# Mutational analysis of a minibinder against a DUF1653 domain-containing protein

The target was a DUF1653 domain-containing protein from Eubacteriales.

Target sequence: MPLSLVTKHYQPLERYILEPTYYLNDVKTVFKYENGTKTGEVQGYKYLVTNIDTFEQIEVFVSGTTPLIEPCKLVEFQEKGEKVFVEFENAVIKPFYSERDHEIKDSIKADKITLVEA

Starting binder sequence: SERNRRALQRIREYLDAVDRQPLVTAGNLREARRMIDAVVRDSAYERRRLRIHYYIYELLRMRLERQRAQQ

Structure prediction before any mutation:
Amino acid sequence: MPLSLVTKHYQPLERYILEPTYYLNDVKTVFKYENGTKTGEVQGYKYLVTNIDTFEQIEVFVSGTTPLIEPCKLVEFQEKGEKVFVEFENAVIKPFYSERDHEIKDSIKADKITLVEA
Amino acid sequence: SERNRRALQRIREYLDAVDRQPLVTAGNLREARRMIDAVVRDSAYERRRLRIHYYIYELLRMRLERQRAQQ
């Protein structure tokens, strides 16, 4: 069940998830599309993260050309057993219909991602 | 305070060292828990750092449980 099912507008993520700190599982580059074709221009990054309190995973989009950590560098950290923890600034959530999956899902985005020193 | 910062750093270093071991022991978890419990929680900084330490501790505890199940 999507967390934000009852609203059609972005709401503060903190209304639905109280724990502000997440473990960073993965970083994916999101490219801009023009006329249905993927360009080489970066739109932003999707961060797959784990809620350190509940162990639930979410995906958070942050626009911009510079990631918190390059995807390949995160892989290097993981191979050494190093764990990265993050927080988001102004994270918001809303529902959207996924035509691919035929279900309502959560869309989550934030203004900024920051490294948590730990 | 500097004292609390050093204690938190020491705990993280211990947890990371245990994580690098081929096997986790019950003694490792008891020591980690003792160190965590000894920290004075004066501010949001300490509380946030400790939540991360508890998360890592729990991951190690789950690993110990899996090790015992494979015995």

All structures and outcomes came from a structure prediction model and its scoring of the interface, not from experiment.

## 1. A44R/Y55F

The double mutation A44R/Y55F, in helix 3 of the binder, scored above the starting design and became the template for further mutation. Binder Y55 had packed against a largely hydrophobic patch formed by target Y23, I52, F55 and F85. Phenylalanine, the same ring without the hydroxyl, kept these contacts and also reached target T50. Neither alanine nor arginine at binder position 44 made a steady contact with the target, and the salt bridge from binder R48 to target E87 was lost. Because the mutations came together, the gain could not be assigned to either one.

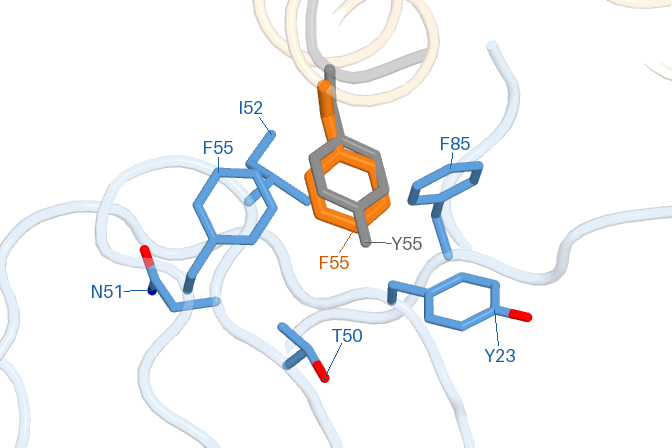
Binder Y55F among target Y23, T50, I52, F55 and F85, with the old side chain in gray, the new one in orange and target residues in blue. These views use one predicted model apiece and draw its polar contacts as dashes; the text goes by what most predictions agree on, which may be fewer bonds.

## 2. R41P

R41P was predicted to be helpful and was carried forward. The residue lay in a binder loop and had no steady target contact before or after the change. In helix 3, however, binder Y45 gained a hydrogen bond and packing with target E117, and binder R48 recovered its salt bridge to target E87. Proline restricts the backbone, so it may have acted indirectly, by settling the loop that leads into this helix.

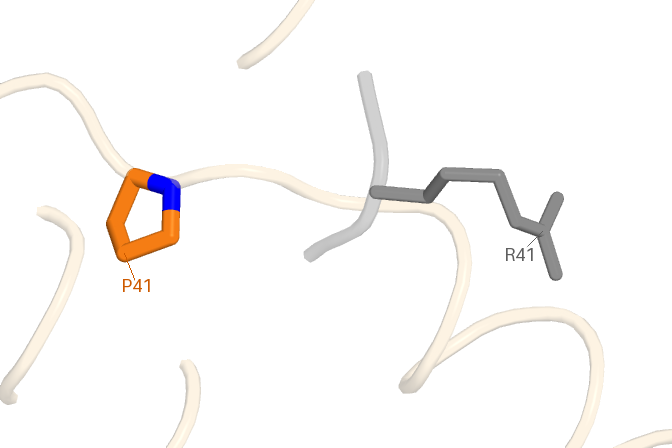
Binder R41P, with the old binder superimposed on the new pose and no target residue near enough to be drawn.

## 3. R51N/F55Y

The predicted effect of R51N/F55Y was strongly negative, and the template was retained. In helix 3, binder R51 had formed a salt bridge with target E19, whereas the shorter, neutral asparagine only grazed target E19 and I52. Tyrosine at binder position 55 stayed on the hydrophobic patch but lost the contact with target T50. Removal of the charge pair was a plausible cause, although this design did not separate the two mutations.

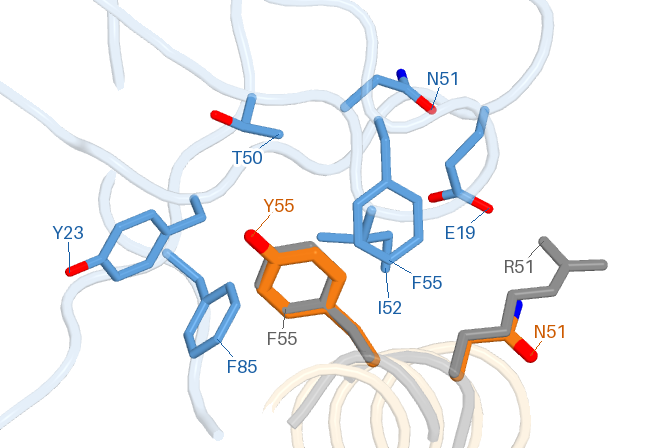
Binder R51N/F55Y, shown with target residues including E19, Y23, T50, I52, F55 and F85.

## 4. Y45A

Y45A was predicted to be harmless, but it brought no gain and was not adopted. Binder Y45, in helix 3, had hydrogen-bonded to target E117 and packed against it, while alanine made no lasting contact. The tyrosine interactions therefore appeared dispensable, perhaps because water can satisfy a glutamate about as well as a tyrosine hydroxyl can.

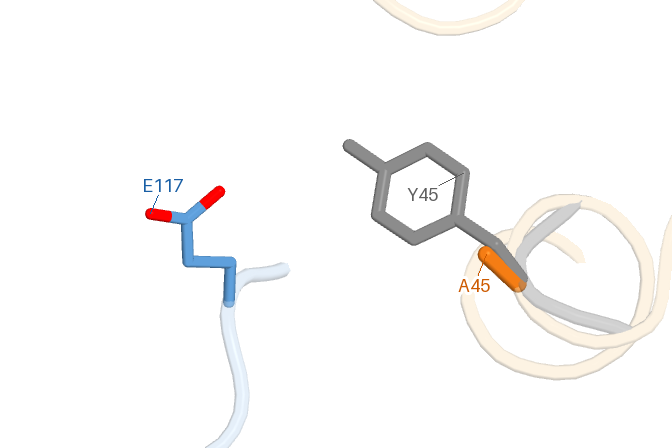
Binder Y45A, shown with target E117.

## 5. R51V/F55W

The R51V/F55W design scored far below the template and was set aside. The model could not place this binder on the target with confidence, so its contacts could not be interpreted. On chemical grounds, valine could not replace the salt bridge between binder R51 and target E19, and tryptophan may have been too bulky for the site that binder F55 had occupied. Either change, or both, could have been responsible.

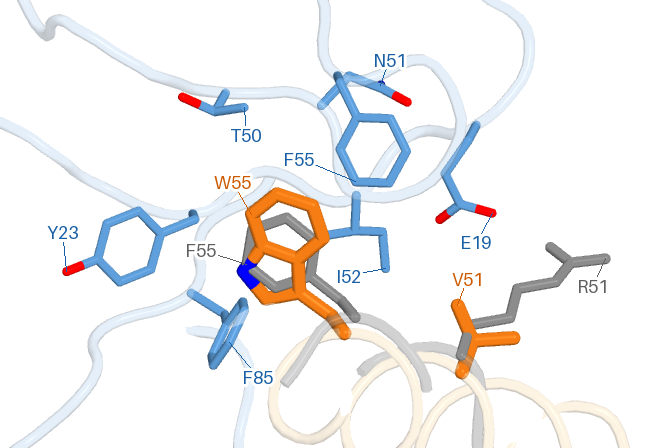
Binder R51V/F55W, shown with target residues including E19, Y23, I52, F55 and F85.

## 6. R12A/F55A

Combining R12A with F55A was expected to hurt severely, and neither mutation was kept. No reliable binding geometry emerged. In the template, binder R12 in helix 1 had only brushed target A118, whereas binder F55 had rested against target Y23, T50, I52, F55 and F85. Cutting that ring back to a methyl group would remove much nonpolar packing, which made F55A the likelier cause, though it was not tested alone.

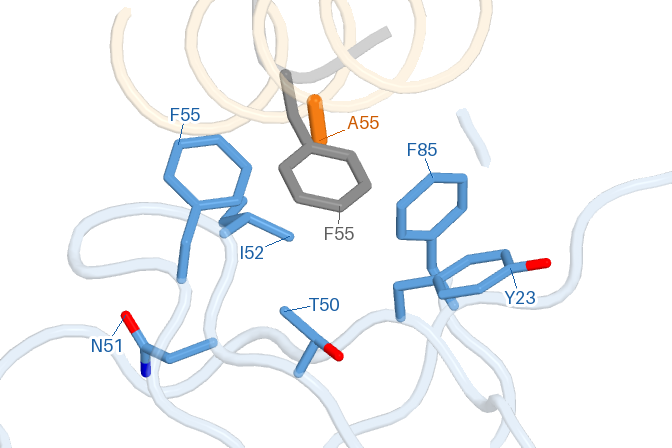
Binder F55A, shown with target residues including Y23, T50, I52, F55 and F85.

## 7. Y45A/F55Y

Y45A/F55Y scored about level with the template, which stayed in place. Alanine again gave up the contacts with target E117, and binder Y55 held the hydrophobic patch apart from target T50. Binder R48 gained packing against target T21.

Since Y45A alone had also been neutral, tyrosine seemed an acceptable substitute for phenylalanine at binder position 55. This pointed toward R51N as the main liability in design 3, and it cautioned against crediting the gain in design 1 to the contact with target T50.

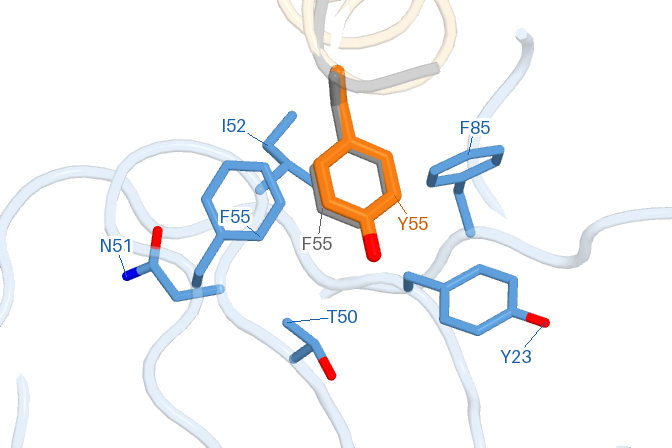
Binder F55Y, shown with target residues including Y23, T50, I52, F55 and F85.

## 8. Y54R

Y54R had a positive predicted effect and joined R41P, A44R and Y55F in the template. Although it lay next to binder F55 in helix 3, position 54 made no steady target contact as either tyrosine or arginine. Further along the helix, binder L59 began to pack against target K83. An added positive charge might have suited a site with acidic residues such as target E19 and D53, but no direct contact explained the gain.

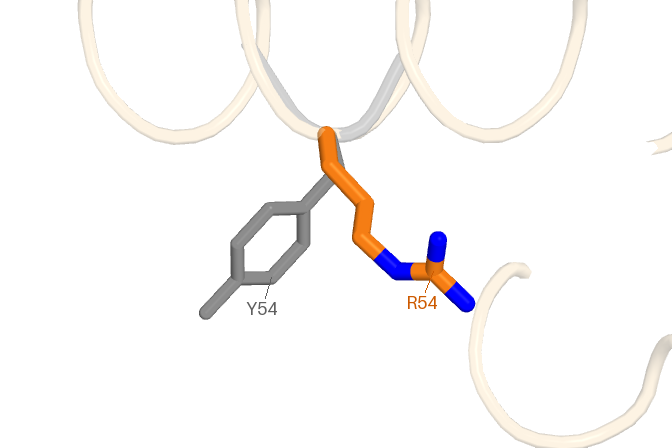
Binder Y54R, with no target residue close enough to be shown.

## 9. Y45R/F55Y

The predicted effect of Y45R/F55Y was neutral, so the pair was not carried forward. At binder position 45, arginine replaced the hydrogen bond and packing of tyrosine with a salt bridge to the same partner, target E117. Binder Y55 once more lacked only target T50 among the contacts of phenylalanine, and binder R51 gained a hydrogen bond to target T21. The new polar interactions brought no net benefit, consistent with the tolerance already seen at these positions.

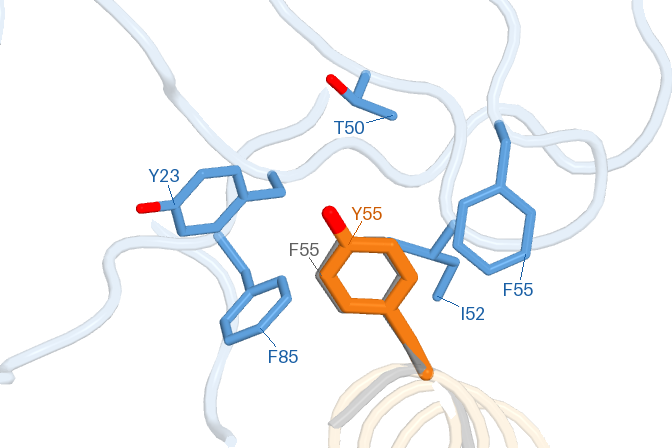
Binder F55Y, shown with target Y23, T50, I52, F55 and F85.

## 10. F55I

The single mutation F55I was predicted to be very harmful and was rejected. Whereas binder F55 had packed across the hydrophobic patch, the isoleucine variant could not be positioned reliably on the target. Hydrophobicity alone thus appeared insufficient. A flat ring probably fitted against target Y23, F55 and F85 in a way that a shorter, β-branched side chain could not, which would also explain why tyrosine was tolerated.

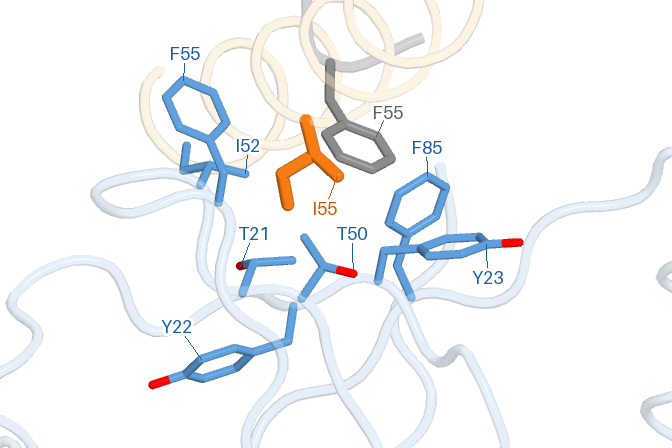
Binder F55I, shown with target residues including T21, Y23, T50, I52, F55 and F85.

## 11. D19M

With D19M, the design scored below the template and was not kept. Binder D19, in helix 1, had formed a salt bridge with target K83, but methionine made only marginal contact with that lysine. Binder I56 also lost its packing against target K83. The aspartate may therefore have both paired with the lysine's charge and held its side chain where helix 3 could reach it.

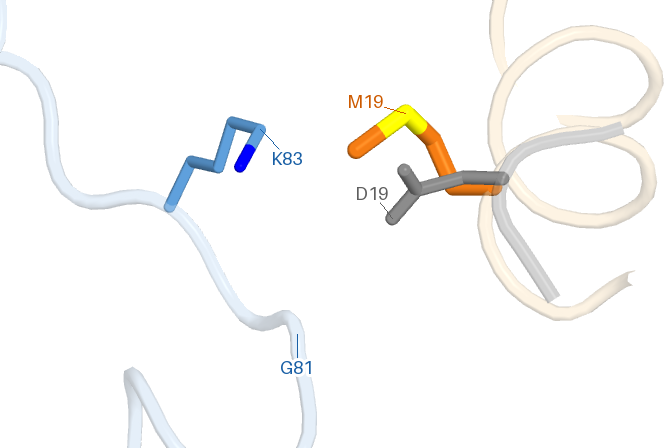
Binder D19M, shown with target G81 and K83.

## 12. Y45K

Y45K was expected neither to help nor to hurt, and the template was unchanged. Despite its complementary charge, lysine scarcely touched target E117, with which binder Y45 had made both a hydrogen bond and packing contact. Together with the alanine and arginine variants, this suggested that little depended on the side chain at binder position 45.

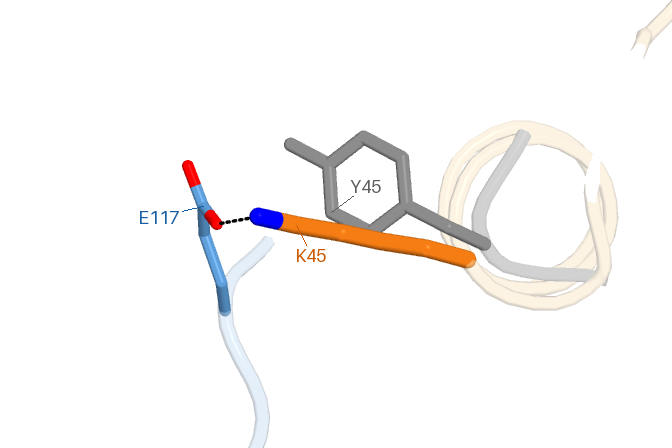
Binder Y45K, shown with target E117.

## 13. R51N

On its own, R51N had a negative predicted effect, and arginine was retained. In the current template, binder R51 hydrogen-bonded to the backbone of target E19, packed against target I52 and formed a salt bridge with target D53. Asparagine made only glancing contact with target E19 and I52. The acidic partner of the arginine had varied between templates, suggesting that its reach and charge mattered more than one particular pairing. The penalty was smaller than in design 3, which had also carried F55Y and used an earlier template.

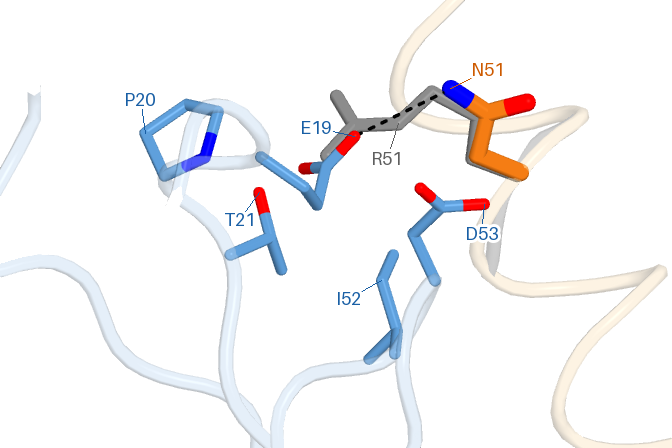
Binder R51N, shown with target E19, P20, T21, I52 and D53.

## 14. R49Y

R49Y was predicted to be harmful and was dropped. Binder R49, in helix 3, had lightly touched E117 and A118 at the C-terminal end of the target chain, and tyrosine packed against both. However, binder Y45 lost its interactions with target E117, and binder L59 no longer met target K83. The Y45 contacts had seemed dispensable, so their loss was unlikely to be the whole explanation. The ring may have shifted the helix, or the arginine's charge may have been useful near this acidic end of the target.

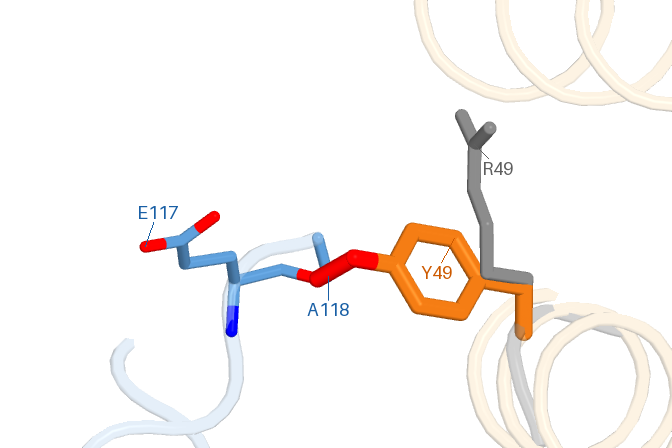
Binder R49Y, shown with target E117 and A118.

## 15. Y45I/R51Y

Y45I/R51Y scored far below the template and was not adopted. Binder I45 made no steady target contact. Binder Y51 still packed against target I52, but lacked the hydrogen bond to the backbone of target E19 and the salt bridge to target D53. Binder R54 paired with target D53 instead, without rescuing the design, and binder I52 lost its packing against target T21. Earlier tolerance at position 45 made R51Y the more probable cause, although a contribution from isoleucine could not be excluded.

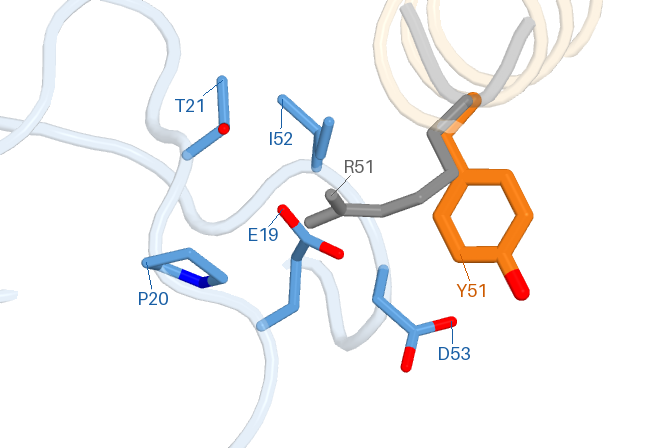
Binder R51Y, shown with target E19, P20, T21, I52 and D53.

## 16. I56D

I56D was expected to hurt, and the template was kept. Binder I56, in helix 3, had packed against target K83 and F85. Aspartate still lay against target K83 and formed a salt bridge with it, but no longer contacted target F85. Meanwhile, binder D19 lost its own salt bridge to that lysine, and binder I52 lost contact with target T21. The mutation seemed to exchange one charge pair for another at the cost of nonpolar packing.

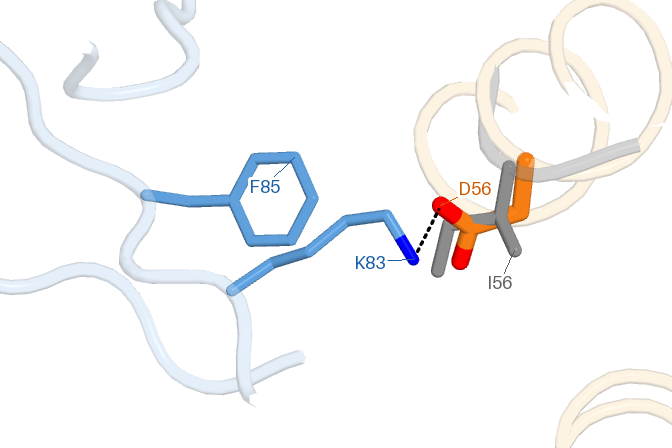
Binder I56D, shown with target K83 and F85.

## Final design and preferences of the target

The best design overall was design 8, which carried R41P/A44R/Y54R/Y55F. It scored far above the starting design, and its interface was predicted with confidence.

Final binder sequence: SERNRRALQRIREYLDAVDRQPLVTAGNLREARRMIDAVVPDSRYERRRLRIHRFIYELLRMRLERQRAQQ

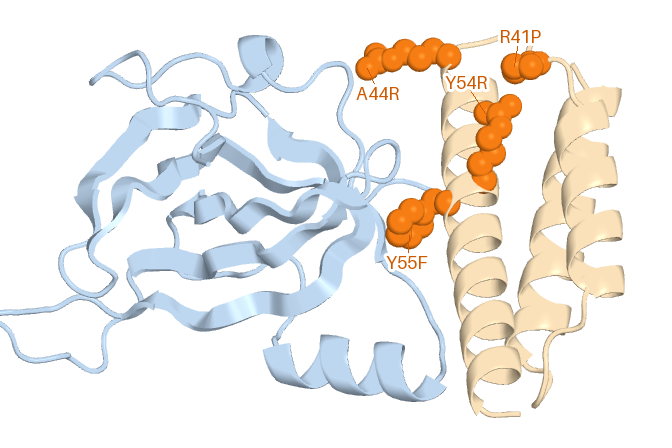
The final complex, with the target in pale blue, the binder in pale orange and the side chains that differ from the starting design as orange spheres.

The predictions favored a binder that laid helix 3 across the hydrophobic patch of target Y23, I52, F55 and F85. Binder position 55 called for an aromatic ring, with phenylalanine in the best design and tyrosine tolerated. Beside it, nonpolar binder I56 was preferred to aspartate. Binder I52 packed against target T21, F85 and A118, binder E58 and M62 against target F55, and binder L59 against target K83, but none of these was varied.

Around this core, the predictions favored complementary charges: a long, positive arginine at binder position 51, facing target E19 and D53, and an acidic residue at binder position 19, facing target K83. Binder R48 paired with target E87 and binder R12 hydrogen-bonded to the backbone of target A118, although neither contribution was isolated. Binder position 45 was permissive. Outside the direct contacts, binder P41 and R54 were each predicted to help, while R44 was assessed only together with Y55F.

The changes to avoid, according to the predictions, were isoleucine at binder position 55, asparagine at 51, methionine at 19, tyrosine at 49 and aspartate at 56. Alanine or tryptophan at 55 and valine or tyrosine at 51 were also suspect, but appeared only in double mutants. A new local contact was not enough to improve predicted binding in R49Y or I56D, where existing interactions were lost elsewhere.